# An antibody Fv against ribosomal protein eL19

An arginine set among glutamates marks this largely acidic, helical site on large ribosomal subunit protein eL19 from Thermoproteaceae. The structures and binding effects described here are all computed, and only experiments could confirm them.

Target sequence: MVDVKRLAAEILGVGVSRVKISPEAVGRLEEVVTKDDVRALIDEGLIWAEPEKGNSRGRWRELHEKKKKGRRRGQGSRKGRRLDEEEAWVNKMRVMRRFLNTLKRQGKLDPATWRQLYRMVKGNYFRDLRHLKTYINEHKLTKEPVK

Starting design: VH: QVQLQQSGADLVRPGASVKLSCTASGFTFTRSSIHWVKQRPEQGLEWIGRISVRWGLTKYAPKFQDKATLTADTSSNTAYLQLSSLTSEDTAVYYCGRNHRLDSWGQGTTLTVSS VL: DIVMTQSQKLMSTSVGDRVSITCKASQIILENVAWYQQKPGQSPKPLIYLASNRYTGVPDRFTGSGSGTDFTLTINNVQSDDLADYFCLQNFKYPYTFGAGTKLELK

This is the structural model for those sequences.
């Protein structure tokens, strides 16, 4: 996935962070070998570059100056919320990846299925671990339901 | 309005070659892929391959690798399917479709291979 | 190659009924299933992509569901205009493959 984003960034002439990959591409990504494979995904609309949006850095700087001068009632609560949300996001990703790795180590998950699910986690298909477990159980991807 | 207009029905003899066309309008042809699908009553729908128009990149189903050749002409917004060494097994309706979703289809071209 | 199996070749129904057409993949394909309607003498018409998303202009009575290997197209309140062949497609990986189709007819 990371190498595909870098190849796409080269082809599209944009920074890697602006490159997006459709969830529909997961199966095709397994077969990517060359830049031509990535070019085809771009033509199919499965990889694209997000357009540049307005200057959020300027807006951020402006808000920062106001907070610095203004006082300080509801001080930075929005900042705290944002950091908590980012940490929660990172923690959710780690929990899901760790869970899949545990299932693979225990022999409860076929290596091919593990690879597909791992890519889905990296692609943000699951909201949280509960959603991942429900998906696994609904599709009977393990011999016994996971708890 | 998205349209894929295909060439008219064709009757050809075994051993010949034929080139079927699919002309696009209502979308940016050079930022798309064109897929080709074969339909026979008893064998259903078979994906032949696709061409990535911007870069001219092709991908074929293995059974069509030596039968089909996909090309595109960006000046006329037209994709082509060339079929070689025709046999009665190539008698079918051929469709072109837009992009990986096949979200728009041409009207189909009936090809009859008869001695 | 991924085999898409539509076990019901022919289904008979009545106007107003609910019909479920099934499609089973030979391996996990996540949600990469599309559904098409084809009437005699016409090209396939796109109904559903990514298992459950209707194209613009497709009536609400058409519903797609499933993921992994088992997929269903449900037609609620069947109308006479719904008499057609229905095909699933996997577009998860090349070569793309279609189900053999299910013909829907009125009793």
């Amino acid at each position: 996935m990371v190498d595909v984003k870098r190849l796409a960034a080269e082809i599209l002439g944009v920074g890697v962070s602006r490159v997006k990959i459709s969830p529909e591409a997961v199966g095709r990504l397994e077969e990517v070998v060359t830049k031509d494979d990535v070019r085809a995904l771009i033509d199919e609309g499965l990889i694209w570059a997000e357009p540049e949006k307005g200057n959020s850095r300027g807006r951020w700087r402006e808000l920062h100056e106001k907070k610095k001068k203004g006082r300080r009632r509801g001080q930075g609560s929005r900042k705290g919320r944002r950091l908590d949300e980012e940490e929660a996001w990172v923690n959710k990703m780690r929990v899901m990846r760790r869970f899949l790795n545990t299932l693979k180590r225990q022999g409860k998950l076929d290596p091919a299925t593990w690879r597909q699910l791992y890519r889905m986690v990296k692609g943000n298909y699951f909201r949280d671990l509960r959603h991942l477990k429900t998906y696994i159980n609904e599709h009977k991807l393990t011999k016994e339901p996971v708890k | 309005q998205v349209q894929l207009q295909q060439s008219g029905a064709d009757l050809v003899r075994p051993g010949a070659s034929v080139k079927l066309s699919c002309t696009a309008s209502g979308f940016t042809f050079t930022r798309s892929s064109i897929h080709w699908v074969k339909q026979r009553p008893e064998q259903g729908l078979e994906w032949i391959g696709r061409i990535s128009v911007r870069w001219g990149l092709t991908k074929y189903a293995p059974k069509f690798q030596d039968k089909a050749t996909l090309t595109a002409d960006t000046s006329s917004n037209t994709a082509y399917l060339q079929l070689s060494s025709l046999t009665s097994e190539d008698t079918a309706v051929y469709y072109c479709g837009r992009n990986h979703r096949l979200d728009s289809w041409g009207q189909g071209t009936t090809l009859t291979v008869s001695s | 190659d991924i085999v898409m199996t539509q076990s019901q070749k022919l289904m008979s129904t009545s106007v107003g009924d609910r019909v479920s057409i099934t499609c089973k993949a030979s391996q996990i394909i996540l949600e990469n299933v599309a559904w098409y309607q084809q009437k005699p003498g016409q090209s396939p018409k796109p109904l559903i992509y990514l298992a459950s998303n209707r194209y613009t202009g497709v009536p609400d009575r058409f519903t797609g569901s499933g993921s992994g290997t088992d997929f269903t197209l449900t037609i609620n309140n069947v109308q006479s205009d719904d008499l057609a062949d229905y095909f699933c497609l996997q577009n998860f990986k090349y070569p793309y493959t279609f189900g053999a189709g299910t013909k829907l007819e009125l009793k």

Numbering is sequential along each chain. Antibody residues are marked VH or VL, and all others belong to the target. Initially, the VH loops meet Asp43 and Glu44, VL CDR-L3 lies against Arg28, and both chains reach Glu24. Each candidate is built on the running best and compared with it.

## VH arginine 31 to tyrosine

VH Arg31, in CDR-H1, only grazes Asp43. With tyrosine here, the candidate comes out ahead in the prediction and becomes the running best. The tyrosine is just as peripheral, while VH Ser52 and VH Val53 lose hydrogen bonds to Asp43, so the contacts do not explain the gain.

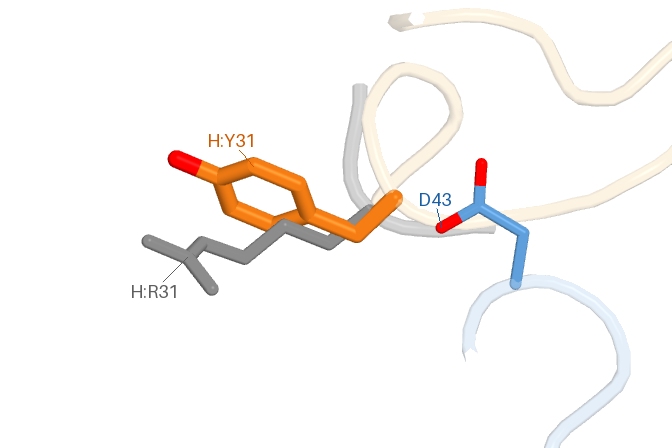
VH arginine 31 to tyrosine beside Asp43, with the old side chain gray, the new one orange and target residues blue. Here and below, any dashes link polar atoms that lie close in one sampled model; the discussion ignores those that don't recur across predictions.

## VH tyrosine 31 to histidine, serine 32 to methionine and arginine 101 to tyrosine

VH Tyr31 and VH Ser32 skim Asp43, and VH Arg101 in CDR-H3 forms a salt bridge with Glu24. Predicted binding is much weaker after these substitutions. The pose shifts, the CDR-H1 replacements stay marginal, and VH Tyr101 rests against Glu24 with a hydrogen bond. Losing the charge pair may matter, though its effect is not isolated.

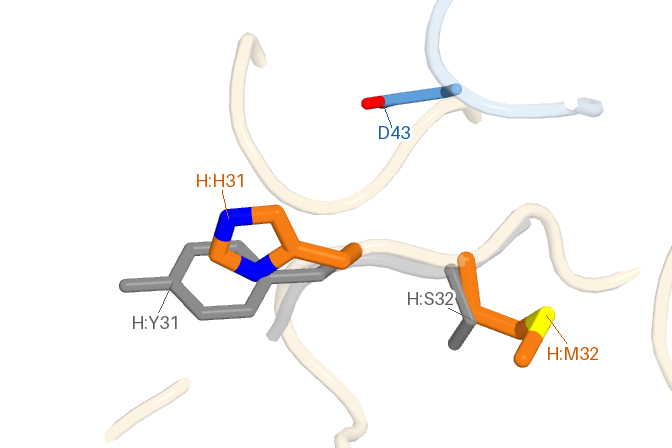
VH tyrosine 31 to histidine and serine 32 to methionine near Asp43.

## VH histidine 100 to phenylalanine

VH His100, in CDR-H3, lies against Glu24, Glu44 and Leu46 and hydrogen-bonds to both glutamates. Phenylalanine is predicted to be deleterious. Its ring touches the same residues but makes none of the hydrogen bonds, which probably accounts for the loss in this setting.

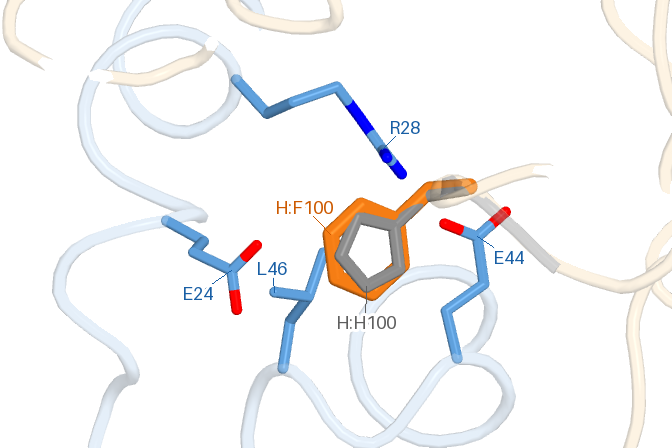
VH histidine 100 to phenylalanine among Glu24, Arg28, Glu44 and Leu46.

## VH serine 52 to isoleucine and histidine 100 to glycine, VL tyrosine 94 to histidine

VH Ser52 touches Asp43, VH His100 spans Glu24, Glu44 and Leu46, and VL Tyr94 hydrogen-bonds to Arg28 and Glu44. This candidate falls far behind in the prediction. VH Ile52 reaches Ala40, Asp43 and Glu44, and VL His94 bonds to Glu31, but VH Gly100 has no stable contact. Removing the ring at VH 100 plausibly costs more than the additions return.

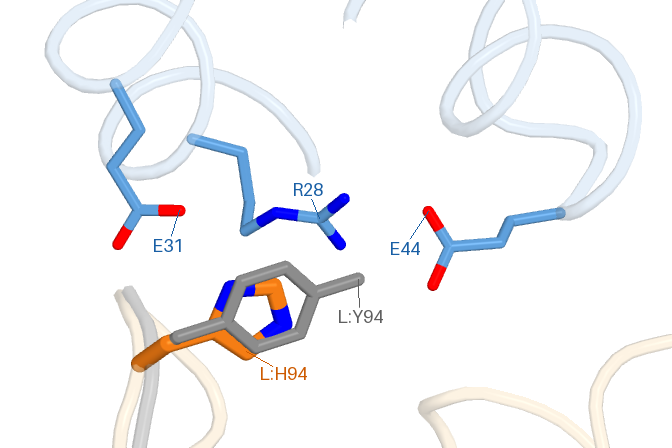
VL tyrosine 94 to histidine with Arg28, Glu31 and Glu44.

## VH asparagine 99 to aspartate, VL leucine 50 to isoleucine and tyrosine 94 to valine

VH Asn99 brushes Glu44, VL Leu50 leans on Glu24, and VL Tyr94 bonds to Arg28 and Glu44. The combination is markedly inferior by the score. In a shifted pose, VL Ile50 still meets Glu24, and VL Val94 touches Arg28 without the tyrosine's bonds. VH Asp99 makes no lasting contact, and its charge may be unwelcome near Glu44.

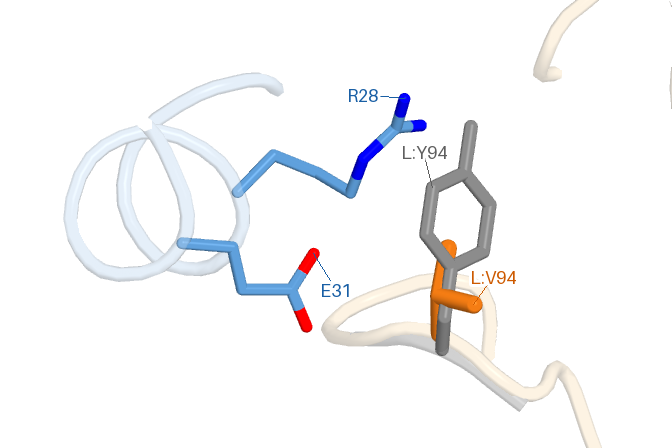
VL tyrosine 94 to valine beside Arg28 and Glu31.

## VL asparagine 91 to valine

VL Asn91, in CDR-L3, has only a glancing contact with Glu24. The valine candidate is expected to be a weaker binder. Valine does not engage the target, and VH Ser33 loses a hydrogen bond to Glu44, although VH Arg54 gains a backbone bond to Asp43. The asparagine may help position neighboring loops.

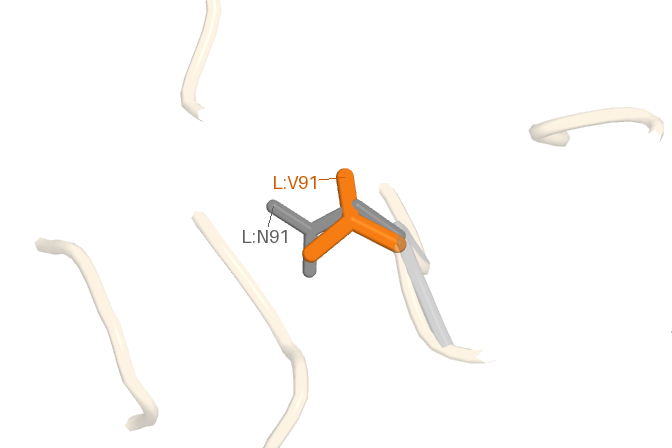
VL asparagine 91 to valine, with no target residue near enough to draw.

## VH serine 33 to alanine and histidine 100 to phenylalanine, VL tyrosine 94 to glutamine

VH Ser33, VH His100 and VL Tyr94 each hydrogen-bond to Glu44, and also reach Asp43, Glu24 and Arg28, respectively. Together the substitutions are predicted to be beneficial, and this candidate becomes the running best.

The pose shifts. VH Ala33 keeps the backbone bond to Asp43 and still touches Glu44. VH Phe100 covers Glu24, Glu44 and Leu46, with a backbone bond to Glu44, while VL Gln94 rests on Arg28. Phenylalanine alone fared poorly, so its value seems to depend on its neighbors, perhaps because the smaller side chains let the loops settle differently.

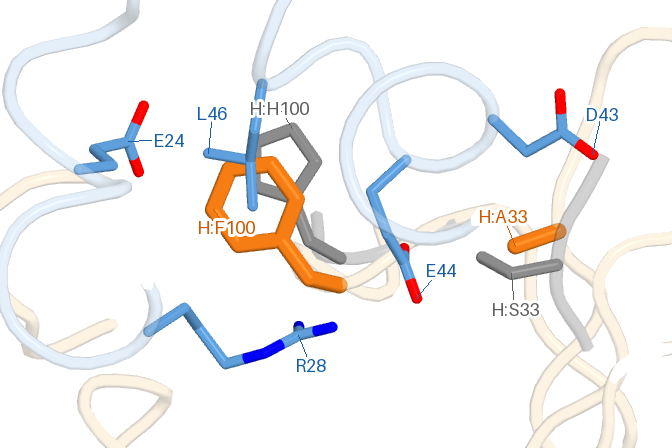
VH histidine 100 to phenylalanine and serine 33 to alanine with Glu24, Arg28, Asp43, Glu44 and Leu46.

## VH arginine 54 to glycine

VH Arg54, in CDR-H2, lies along Asp43 and forms a salt bridge with it. Glycine makes predicted binding far weaker. The pose moves and VH residues 52 to 54 gain hydrogen bonds to Asp43, while VH Ala33 loses its own. Neutral bonds apparently cannot replace the charge pair, and glycine may also loosen the loop.

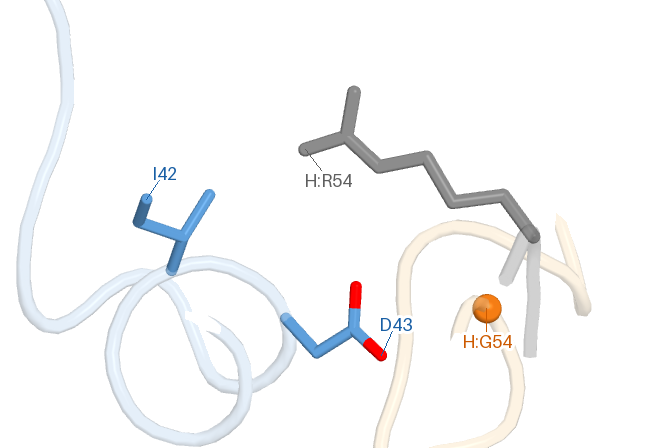
VH arginine 54 to glycine near Ile42 and Asp43.

## VH alanine 33 to arginine, VL leucine 50 to aspartate and glutamine 94 to glutamate

VH Ala33 sits against Asp43 and Glu44, VL Leu50 against Glu24, and VL Gln94 against Arg28. With all three charged, the candidate comes out far behind in the prediction, and no reliable binding arrangement emerges. Arginine may be too large for the alanine's space, and aspartate could repel Glu24.

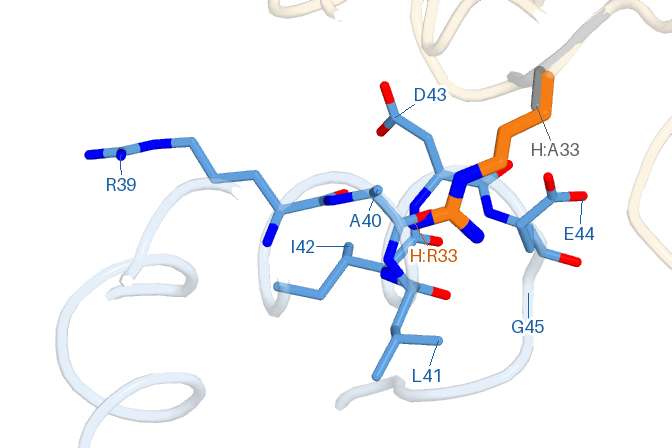
VH alanine 33 to arginine, overlaid on the earlier pose beside target residues Arg39 through Gly45.

## VL glutamine 94 to tyrosine

VL Gln94 rests on Arg28, and this substitution restores the starting residue. The result is inferior by the score. Tyrosine regains its hydrogen bond to Arg28 in a shifted pose, but not the one to Glu44. Glutamine is thus preferred alongside VH Ala33 and VH Phe100, possibly because a slimmer, flexible side chain fits better there.

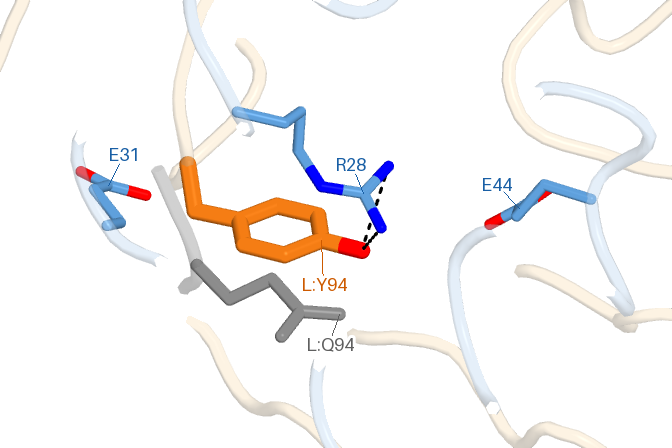
VL glutamine 94 to tyrosine with Arg28, Glu31 and Glu44.

## VH tyrosine 31 to glutamate

VH Tyr31 sits at the fringe of the interface, just reaching Asp43. Predicted binding is weaker with glutamate. Its contact is equally faint, and VH Arg54 lies less closely against Asp43, although VH Ser52 and VH Val53 recover their hydrogen bonds. Repulsion from the acidic surface is plausible, but charge cannot be everything, since tyrosine also outperformed arginine.

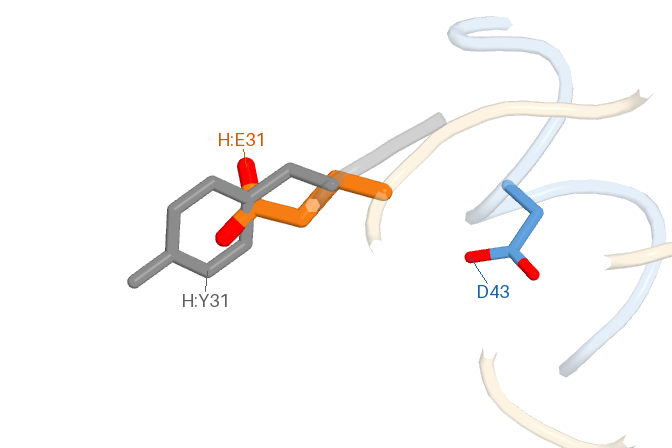
VH tyrosine 31 to glutamate beside Asp43.

## VL tyrosine 49 to aspartate

VL Tyr49 is a framework residue that lightly brushes Glu24. Aspartate is predicted to be strongly deleterious, and the complex cannot be modelled with confidence. A carboxylate may repel Glu24, or the lost ring may have supported nearby loops.

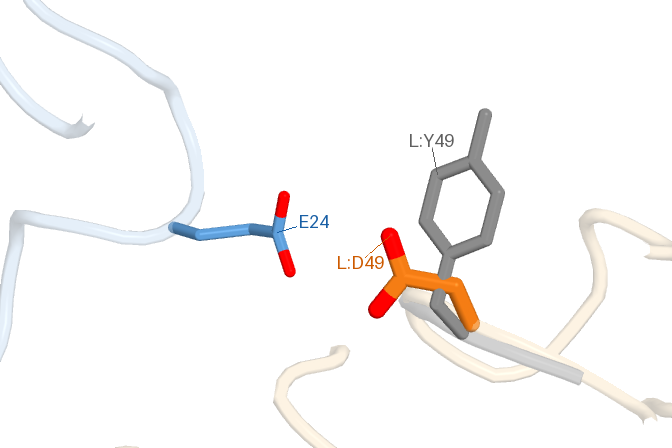
VL tyrosine 49 to aspartate, overlaid on the earlier pose near Glu24.

## VH arginine 101 to lysine, VL phenylalanine 92 to glycine and lysine 93 to leucine

VH Arg101 pairs with Glu24. VL Phe92 and VL Lys93 cover Gly27, and the lysine pairs with Glu30. This candidate is expected to be a much weaker binder, and its placement is uncertain. Lysine preserves the charge at VH 101, so losing the ring over Gly27 and the Glu30 salt bridge may be more important, though the effects cannot be separated.

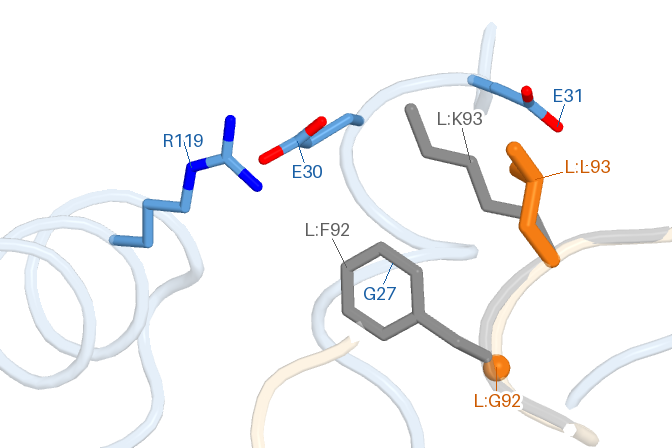
VL lysine 93 to leucine and phenylalanine 92 to glycine, overlaid on the earlier pose with Gly27, Glu30, Glu31 and Arg119.

## VH tyrosine 31 to lysine and leucine 57 to aspartate, VL tyrosine 49 to lysine

VH Leu57 lies against Asp36 and Arg39, while VH Tyr31 and VL Tyr49 graze Asp43 and Glu24, respectively. The prediction puts this candidate far behind. The pose shifts, neither lysine finds a salt bridge, and VH Asp57 sits close to Asp36. That meeting of like charges probably contributes, as may the loss of the two rings.

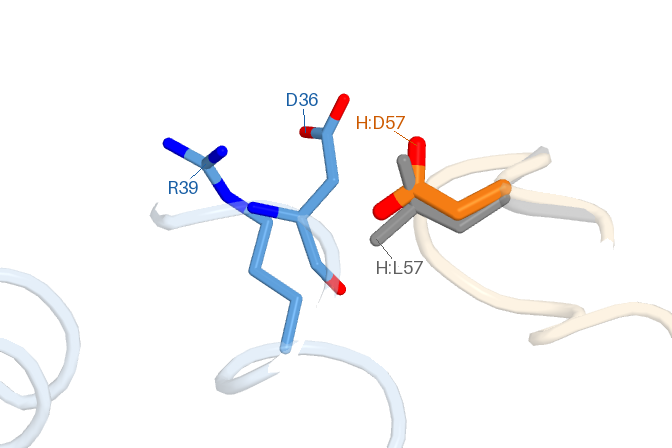
VH leucine 57 to aspartate beside Asp36 and Arg39.

## VH tryptophan 55 to leucine

VH Trp55, in CDR-H2, spreads across Ile11, Arg39 and Asp43. With leucine, predicted binding is weaker. The smaller side chain meets Asp36, Arg39 and Ala40 in a shifted pose and no longer reaches Ile11. VH Ala33 and VH His35 lose their bonds to Asp43 and Glu44, suggesting that the broad indole helps hold VH in register.

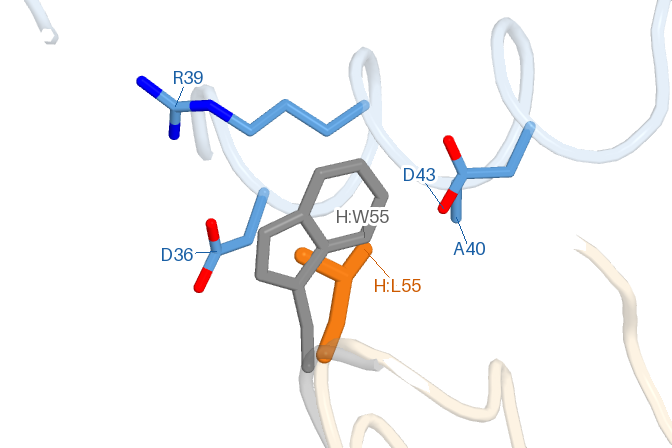
VH tryptophan 55 to leucine with Asp36, Arg39, Ala40 and Asp43.

## VH serine 52 to arginine, VL leucine 50 to methionine and lysine 93 to alanine

VH Ser52 touches Asp43, VL Leu50 touches Glu24, and VL Lys93 covers Gly27 while pairing with Glu30. By the score the candidate is far inferior, with no dependable model of the complex. Arginine may crowd the serine's position despite its complementary charge, and alanine cannot form the Glu30 salt bridge.

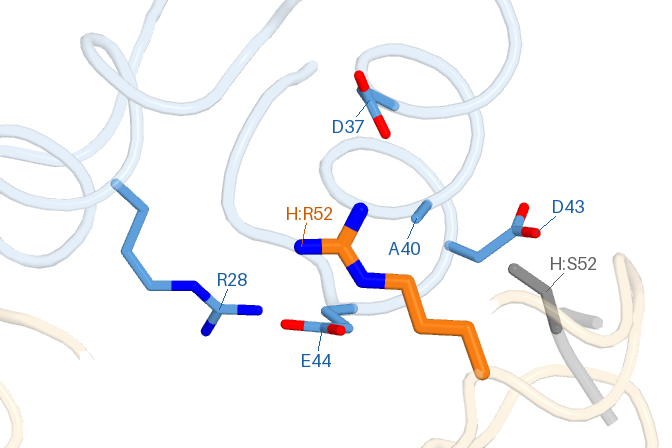
VH serine 52 to arginine with Arg28, Asp37, Ala40, Asp43 and Glu44.

## VH serine 32 to tyrosine and serine 52 to phenylalanine, VL glutamine 94 to glutamate

VH Ser32 skims Asp43, VH Ser52 sits against it, and VL Gln94 contacts Arg28. These substitutions are predicted to be highly deleterious, leaving the binding arrangement unresolved. The rings may not fit where the serines sat, and glutamate, though complementary to Arg28, would also lie near Glu31 and Glu44.

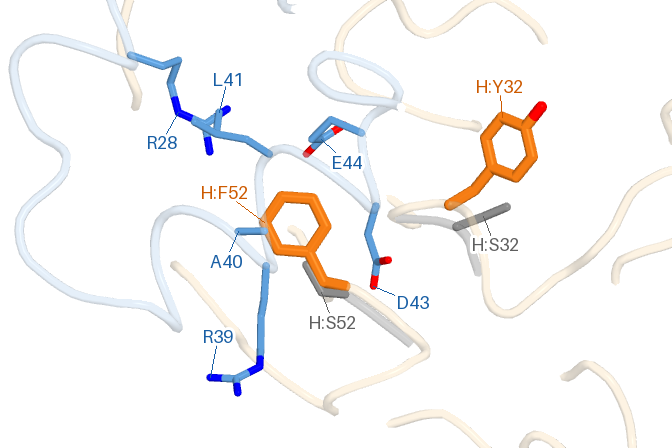
VH serine 52 to phenylalanine and serine 32 to tyrosine, overlaid on the earlier pose near Arg28, Ala40, Asp43 and Glu44.

## The resulting design

The overall best carries VH arginine 31 to tyrosine, serine 33 to alanine and histidine 100 to phenylalanine, plus VL tyrosine 94 to glutamine. It is expected to be a much stronger binder than the starting design, and its interface is modelled with moderate confidence.

Final design: VH: QVQLQQSGADLVRPGASVKLSCTASGFTFTYSAIHWVKQRPEQGLEWIGRISVRWGLTKYAPKFQDKATLTADTSSNTAYLQLSSLTSEDTAVYYCGRNFRLDSWGQGTTLTVSS VL: DIVMTQSQKLMSTSVGDRVSITCKASQIILENVAWYQQKPGQSPKPLIYLASNRYTGVPDRFTGSGSGTDFTLTINNVQSDDLADYFCLQNFKQPYTFGAGTKLELK

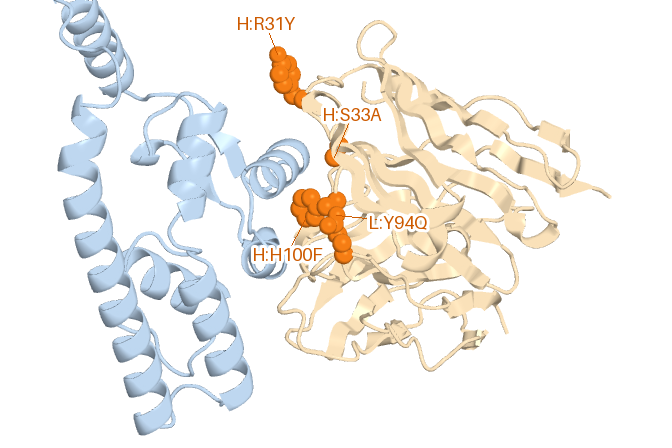
The whole complex, with the target pale blue, the binder pale orange and side chains that differ from the start as orange spheres.

## What this target wants from a binder

The predictions favor positive side chains placed directly against the target's carboxylates. The clearest case is VH Arg54 at Asp43. VH Arg101 at Glu24 and VL Lys93 at Glu30 also look worth keeping, though they were changed only in combinations.

They also favor the broad ring of VH Trp55 over Ile11 and Arg39, and tyrosine at the peripheral positions VH 31 and VL 49. Around Glu44 and Arg28, the preferred set is a small VH Ala33, an aromatic VH Phe100 and a neutral VL Gln94, taken together and with VL Asn91 retained.

The predictions disfavor added acidic residues near the target's carboxylates and, less certainly, bulk at VH 32, 33 and 52 or glycine in place of a contacting ring. Extra hydrogen bonds alone are a poor guide here, since several candidates gain them and still lose predicted affinity.